Side-chain swaps in a minibinder against a Bradymonadales polyketide cyclase / dehydrase and lipid transport protein

The target is a polyketide cyclase / dehydrase and lipid transport protein from Bradymonadales.

Target sequence: MALRYTLSHHVNAPPEAVFAAMLDIEGFGAWMENFVRVERLDEGEVGPGSSWREVRNIMGREGAEVFEVRSMEANRRLELYVDGKKGTTGRGEYRYVYELEARDGGTDVQLHGEMEMGAIFNLFGRLMLPMFKKMVRKDLEALARYVERKGQA

Starting binder sequence: MLKVDIKEKDGKTFVEVTLTIEYKGEEKSFTIKLKADKILNPEEIFYYVLYAGYQAVSQAVDYVQ

Folding the sequences together gives this model.
């Protein structure tokens, strides 16, 4: 059974700027919370099948996750997948779908998240979901501030 | 057996969770250490302990498989 959540945030920048920052993998360290390093795992222009390893300091420990682009529509939609078996925890599958809509000269970003941790660990996921949502929201807000600052420069 | 140790020092919080199991006649322990750069309130402590416990159980399951 998958655990699902939705987050929304308005960014005072056009969808093109938001989307570009989301795909600027080498630039993630400029805005991501608790960032340590990122390593691109494929080559070429970012598109479906592109992947990277993203390392963060979570609660005093380095944690790594491998992200893969599953689908994308330029400036409108980005679907990311994480196979937890390739990361530090070794567990779970995670999906993040970002939808961008131009509004009032800026962008409404909606994030649909899914987590599947297996029968034994789904209860842990259910109990930890508020914490995971908070972490994801902080990243979304950090992205927003970064893109808004960059547009003002 | 699950052991939880929480310490506050110099404006920081340290959370340590140790899970000890018996497998094939031997004791095996899995220790997860977490840190916050602030003093945690009770709700935050709950999530730190829960997250550490999840990681310890995950390591134990991997070990016995």
């Amino acid at each position: 059974m998958a655990l699902r959540y939705t987050l929304s945030h308005h960014v005072n920048a056009p969808p093109e700027a938001v989307f570009a920052a989301m795909l600027d993998i080498e630039g993630f360290g400029a805005w991501m919370e608790n960032f340590v390093r990122v390593e691109r795992l494929d080559e070429g222009e970012v598109g479906p099948g592109s992947s990277w390893r993203e390392v963060r300091n979570i609660m005093g420990r380095e944690g790594a996750e491998v992200f893969e682009v599953r689908s994308m529509e330029a400036n409108r939609r980005l679907e990311l997948y994480v196979d937890g078996k390739k990361g530090t925890t070794g567990r779970g599958e995670y999906r993040y779908v970002y939808e961008l809509e131009a509004r009032d000269g800026g962008t409404d970003v909606q994030l649909h998240g899914e987590m599947e941790m297996g029968a034994i660990f789904n209860l842990f996921g259910r109990l930890m979901l508020p914490m995971f949502k908070k972490m994801v929201r902080k990243d979304l807000e950090a992205l927003a501030r970064y893109v808004e600052r960059k547009g003002q420069a | 057996m699950l052991k939880v140790d929480i310490k506050e020092k110099d404006g920081k919080t340290f959370v340590e969770v140790t899970l000890t199991i018996e497998y094939k006649g031997e004791e095996k322990s899995f220790t997860i250490k977490l840190k916050a750069d602030k003093i945690l309130n009770p709700e935050e402590i709950f999530y730190y302990v829960l997250y550490a416990g999840y990681q310890a159980v995950s390591q134990a399951v991997d070990y016995v498989q």

All structures are predicted, and every effect on binding is computed from those models rather than measured.

In the Y54Q variant, the bond with the target is predicted to be far weaker than in the starting design. Y54, on the binder's helix, rests against a hydrophobic patch formed by target residues M117, F121, F124 and M128. With glutamine there, the binder can no longer be placed reliably on the target. A smaller, polar amide is probably a poor substitute for an aromatic ring among these methionines and phenylalanines. The starting design is retained.

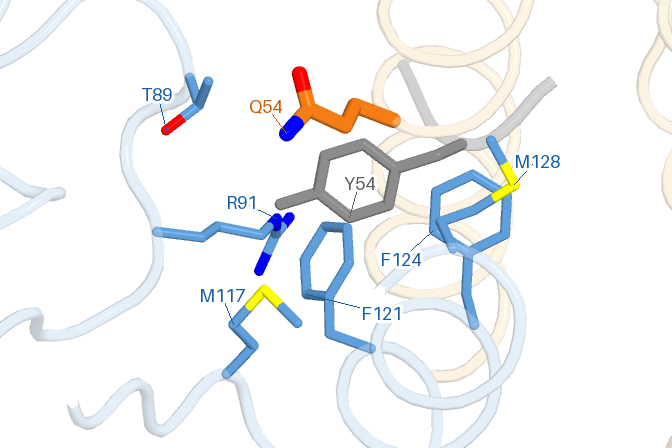
Y54Q beside target T89, R91, M117, F121, F124 and M128, with the old side chain in gray, the new one in orange and target residues in blue. These views use one predicted model apiece and draw its polar contacts as dashes; the text goes by what most predictions agree on, which may be fewer bonds.

The Q55L variant of the binder gains predicted affinity over the starting design. On the binder's helix, Q55 forms a hydrogen bond with target R61, whereas leucine lies against the same arginine. Arginine has a hydrocarbon stem beneath its charged tip, and nonpolar contact with it may be worth more than a hydrogen bond that competes with water. Q55L is carried forward in the best design so far.

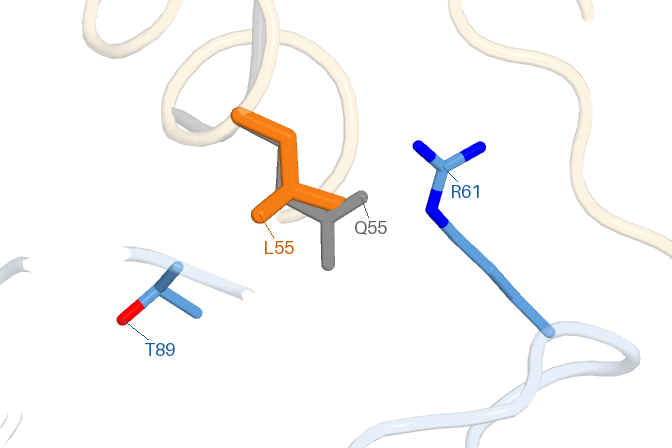
Q55L with target residues R61 and T89.

The Y47A variant's modelled engagement with the target remains about as firm as that of the best design so far. Y47 of the binder's helix touches target M131, and alanine still reaches that methionine. The large ring therefore seems to add little at this position. The swap is not adopted.

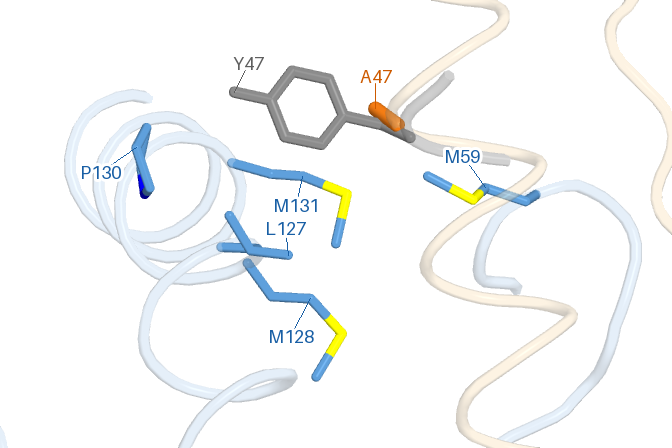
Y47A with target residues M59, L127, M128, P130 and M131.

In the K35I variant, the computed bond with the target is weaker than in the best design so far. K35, on the binder's third strand, makes backbone-to-backbone hydrogen bonds with target loop residues M59 and G60. Isoleucine only grazes these residues, and neighbouring binder residue L34 loses its contact with target M59. A side chain that branches close to the main chain may hinder the approach this pairing needs. Lysine stays.

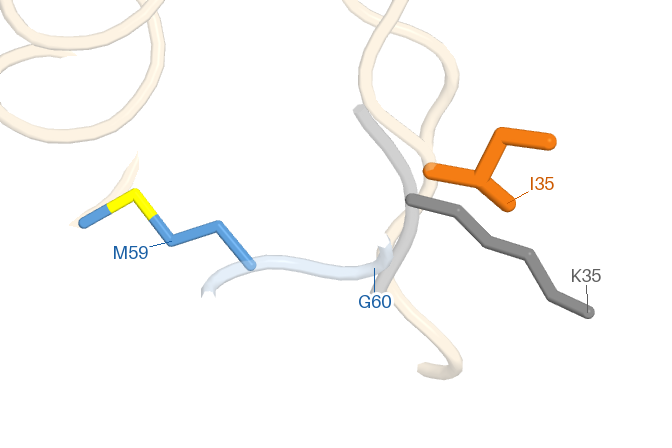
K35I beside target loop residues M59 and G60.

The V57L variant roughly keeps its predicted affinity. At this position on the binder's helix, valine and leucine both meet the rings of target F121 and F124, so the longer side chain finds no new partner. Binder L55 also loses contact with target R61, with no evident net cost. Valine is retained.

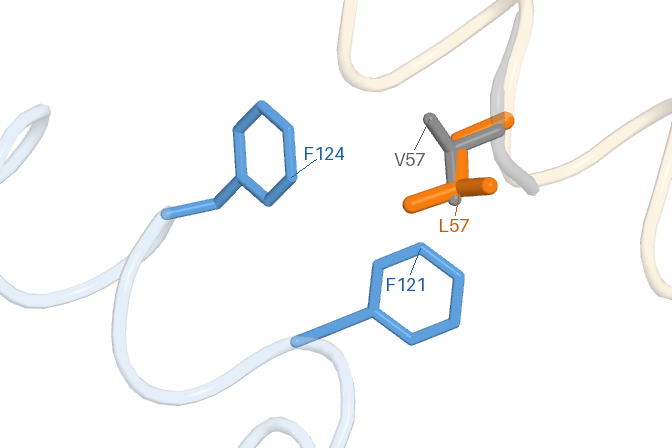
V57L with target residues F121 and F124.

The S58Y variant's engagement with the target is expected to fade. From the binder's helix, S58 hydrogen-bonds to the backbone of target T89 and, through both its side chain and its backbone, to target R91. Tyrosine preserves serine's contacts with target R91 and F121 but none of these bonds, and binder L55 parts from target R61. A new hydrogen bond from binder Q65 to target R91 apparently does not compensate. Tyrosine probably holds its hydroxyl too far from the helix to stand in for serine's, and the swap is dropped.

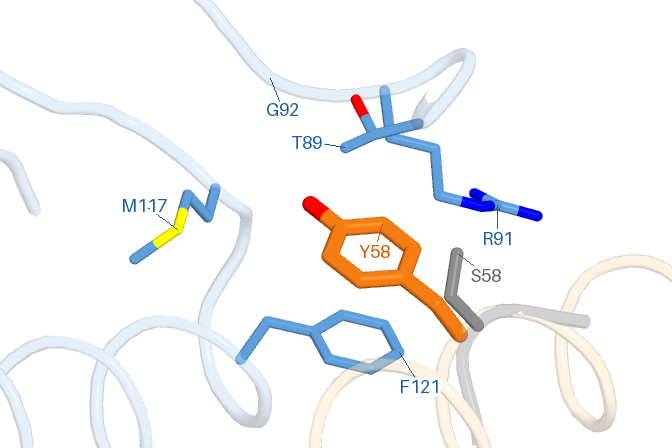
S58Y with target residues T89, R91, G92, M117 and F121.

In the Y51W variant, predicted binding is about as strong as in the best design so far. Y51 on the binder's helix lies against target I58 and M59. The larger tryptophan keeps M59, leaves I58 and reaches target F124, M128 and F132, while binder Y47 picks up M128. Meanwhile binder Y54, L55 and S58 lose contact with target M128, R61 and F121, respectively. The gains and losses plausibly cancel, and tyrosine stays.

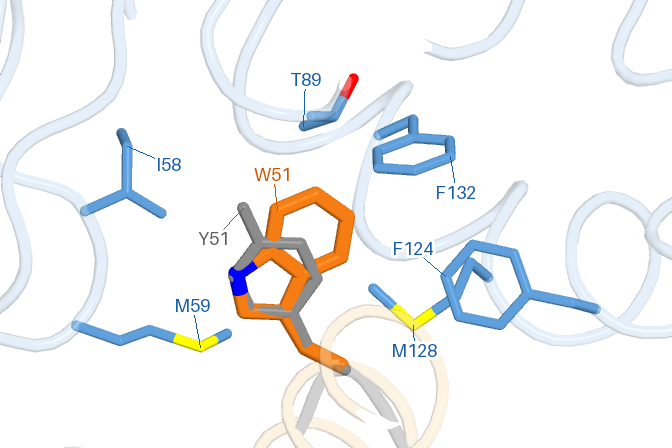
Y51W among target residues I58, M59, T89, F124, M128 and F132.

The L50F variant loses predicted affinity. Binder L50 sits on the helix against F124, L127 and M128 in a helical part of the target, and phenylalanine meets the same residues. Around it, however, binder Y54, V57 and S58 lose contact with target M128, F124 and F121, respectively, although binder Y47 gains M128. The bulkier ring may disturb the fit further along the helix. Leucine is retained.

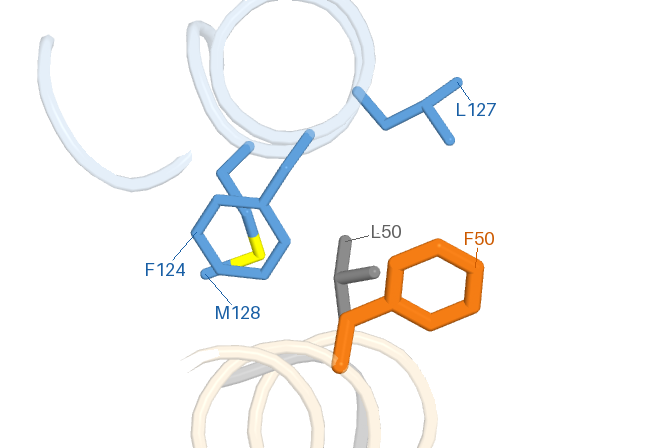
L50F with target residues F124, L127 and M128.

The G53M variant's engagement with the target is predicted to remain roughly steady. G53, on the binder's helix, hardly reaches target F124, whereas methionine settles against that ring. The added hydrophobic contact brings no clear benefit, for reasons the contacts do not reveal. The swap is not carried forward.

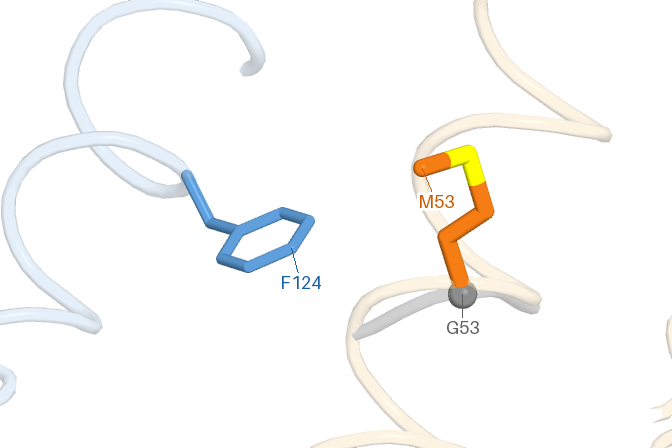
G53M beside target residue F124.

In the L34M variant, the modelled bond with the target is weaker than in the best design so far. L34, on the binder's third strand, touches target M59 and R61, and methionine does likewise, so the contacts alone do not explain the loss. One possibility is that the flexible, unbranched methionine fills this space less snugly. Leucine stays.

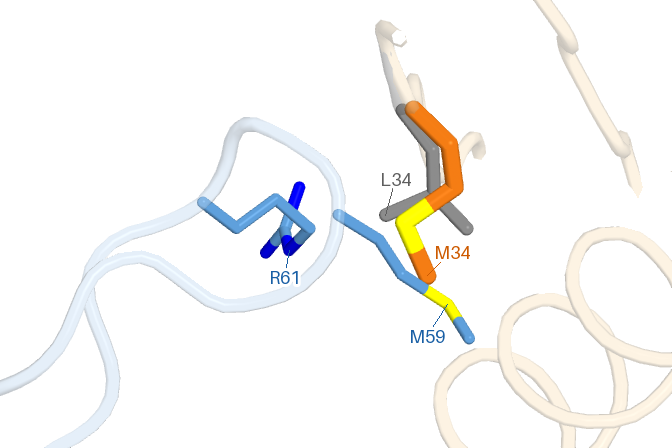
L34M with target residues M59 and R61.

The S58W variant loses computed affinity. Tryptophan spreads from the binder's helix over target R91, M117 and F121, but it forfeits serine's hydrogen bonds to target T89 and R91, and binder V61 no longer touches R91. As with tyrosine, a broad aromatic surface seems a poor exchange for short polar links to this target loop. Serine is retained.

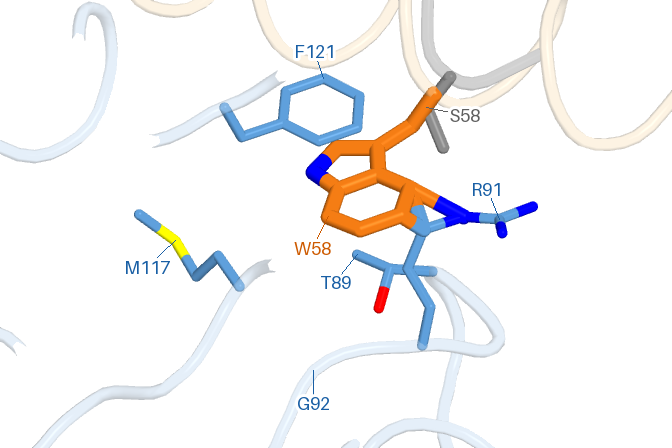
S58W with target residues T89, R91, G92, M117 and F121.

The Y51F variant's engagement with the target is expected to stay about level. Without its hydroxyl, this ring on the binder's helix still contacts target M59 and trades target I58 for M128. Together with the tryptophan result, this suggests that the position accepts different aromatic rings and has no particular need for the hydroxyl. The best design so far is unchanged.

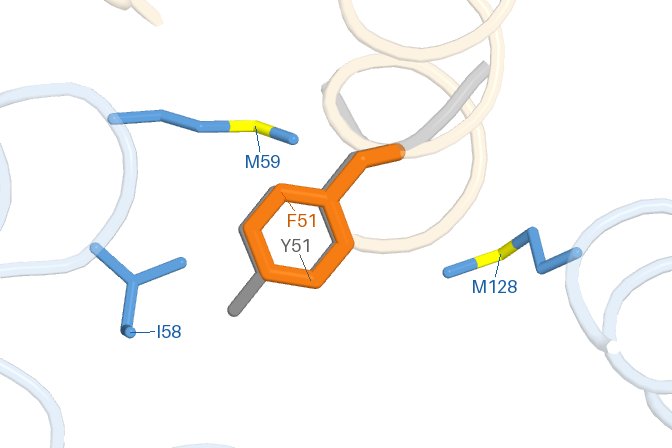
Y51F with target residues I58, M59 and M128.

In the K35R variant, the predicted bond with the target is about as strong as in the best design so far. Arginine maintains the backbone hydrogen bonds from the binder's third strand to target M59 and G60, and it also leans on G60. One long, positively charged side chain seems to serve as well as another while the main chains stay paired. The swap is not adopted.

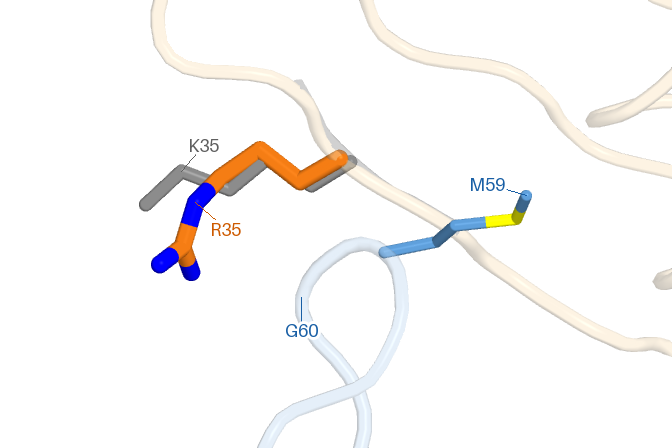
K35R beside target loop residues M59 and G60.

The K35S variant gains predicted affinity. Serine makes the same backbone hydrogen bonds with target M59 and G60 as lysine, so no new contact accounts for the improvement. A small polar side chain may let the strand settle against the loop more easily than the long lysine and arginine or the branched isoleucine. K35S joins Q55L in the best design so far.

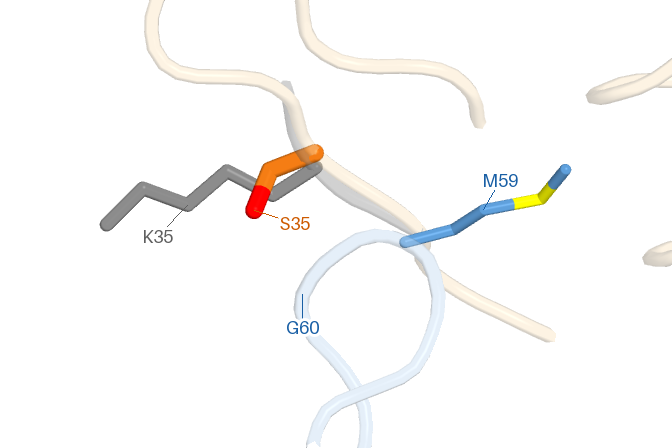
K35S beside target loop residues M59 and G60.

The L34Y variant's modelled engagement with the target fades sharply. L34 fits against target M59 and R61, directly beside the paired backbone of binder residue 35. With tyrosine, the prediction yields no trustworthy arrangement of the complex, so its contacts cannot be described. The ring may be too large for the site, and since methionine also fares worse, leucine's particular shape appears to matter. Leucine stays.

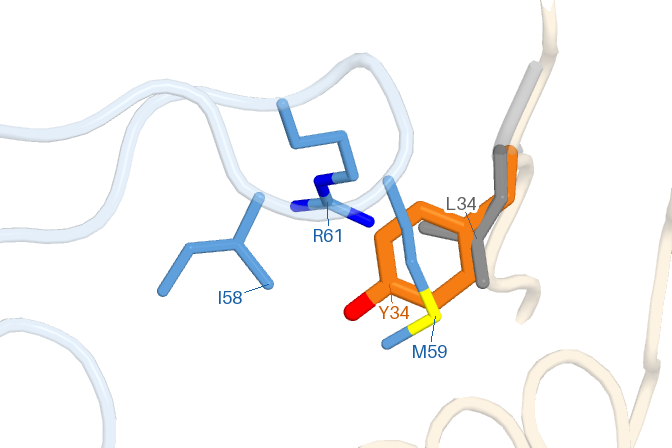
L34Y with target residues I58, M59 and R61.

In the V4I variant, computed binding is about as strong as in the best design so far. Position 4 lies on the binder's first strand, where neither valine nor isoleucine makes consistent contact with the target. A conservative swap away from the interface presumably has little means of affecting it. Valine is retained.

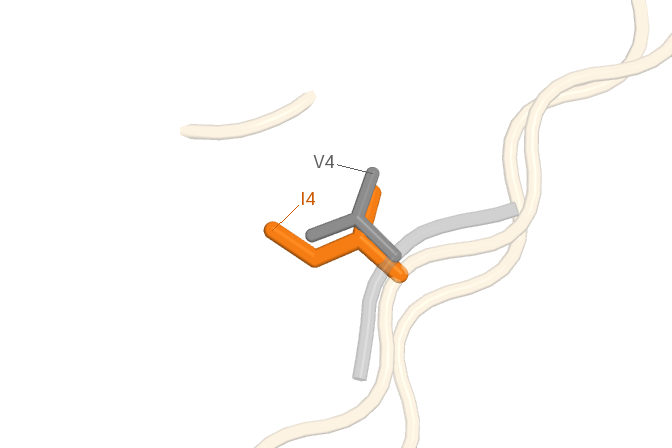
V4I on the binder, with no target residue near enough to be drawn.

The Y54F variant gains predicted affinity. In the best design so far, Y54 on the binder's helix contacts target T89, R91, M117, F121, F124 and M128, and phenylalanine keeps all of them. The contacts thus leave the gain unexplained, but removing the hydroxyl may spare the cost of burying a polar group in a largely hydrophobic site. That reading also fits the large predicted loss with glutamine, which is polar and has no ring. Y54F is carried forward with K35S and Q55L.

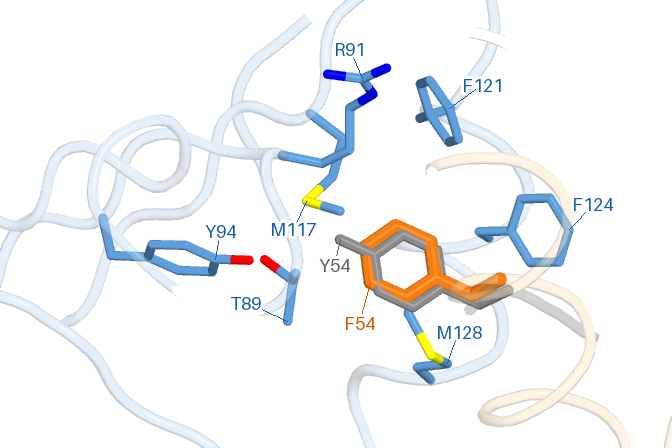
Y54F among target residues T89, R91, Y94, M117, F121, F124 and M128.

The S58E variant's engagement with the target is predicted to fall steeply. Glutamate on the binder's helix forms a salt bridge with target R91 and touches target T89 and F121, but serine's hydrogen bonds are gone. Binder I32, Y51 and F54 also lose contact with target R61, I58 and T89, respectively, while Y51 gains target M128. Pairing opposite charges apparently cannot make up for this disruption. Every replacement tried here is larger than serine and loses its hydrogen bonds, which suggests that the loop needs a small, closely placed polar group. The swap is dropped.

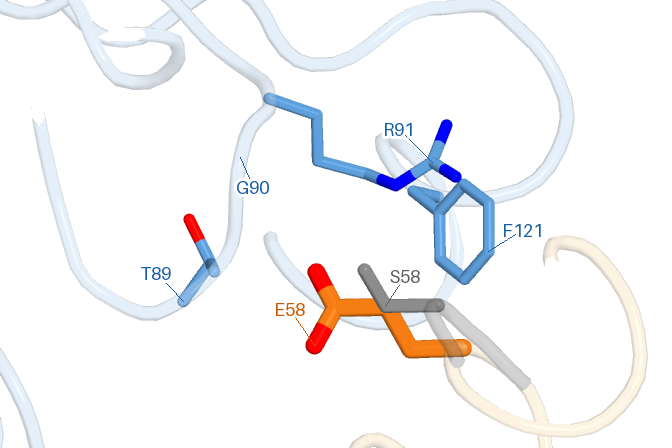
S58E with target residues T89, G90, R91 and F121.

The best design overall carries K35S, Y54F and Q55L. It is predicted to bind far better than the starting design, and its interface is modelled with confidence.

Final binder sequence: MLKVDIKEKDGKTFVEVTLTIEYKGEEKSFTIKLSADKILNPEEIFYYVLYAGFLAVSQAVDYVQ

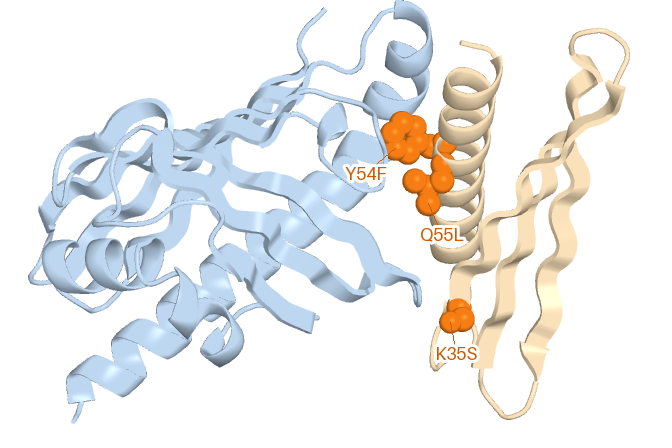
The whole final complex, with the target in pale blue, the binder in pale orange and the side chains changed by K35S, Y54F and Q55L as orange spheres.

Against this target, the predictions favor a binder helix that lays a closely fitted nonpolar face on target M117, F121, F124, L127 and M128. Binder position 54 is central to that face and does best with phenylalanine, less well with tyrosine and far worse with glutamine. Binder L50, V57 and V61 supply the surrounding aliphatic contacts, with leucine preferred to phenylalanine at 50. At binder position 55, leucine is favored over glutamine, and in the final model it touches both R61 and T89 of the target.

The predictions also favor precise polar anchors on the target's loops. Binder position 58 calls for serine, hydrogen-bonded to target T89 and R91, alongside a salt bridge from binder D62 to R91 that no variant tests. On the binder's third strand, I32 and L34 lie against target R61, with L34 also meeting M59. Binder position 35 pairs its backbone with target M59 and G60 and does best with serine among the residues tried.

The swaps to avoid, according to the models, are a polar amide in place of the ring at binder position 54, aromatic or acidic residues at 58, isoleucine at 35, methionine or tyrosine at 34, and phenylalanine at 50. Binder positions 4, 47, 51, 53 and 57 tolerate the swaps tried without clear gain. Overall, the predictions favor preserving the hydrogen bonds to the target's loops and removing unneeded polar groups from the helix face, whereas none of the swaps that enlarge a side chain improves predicted binding.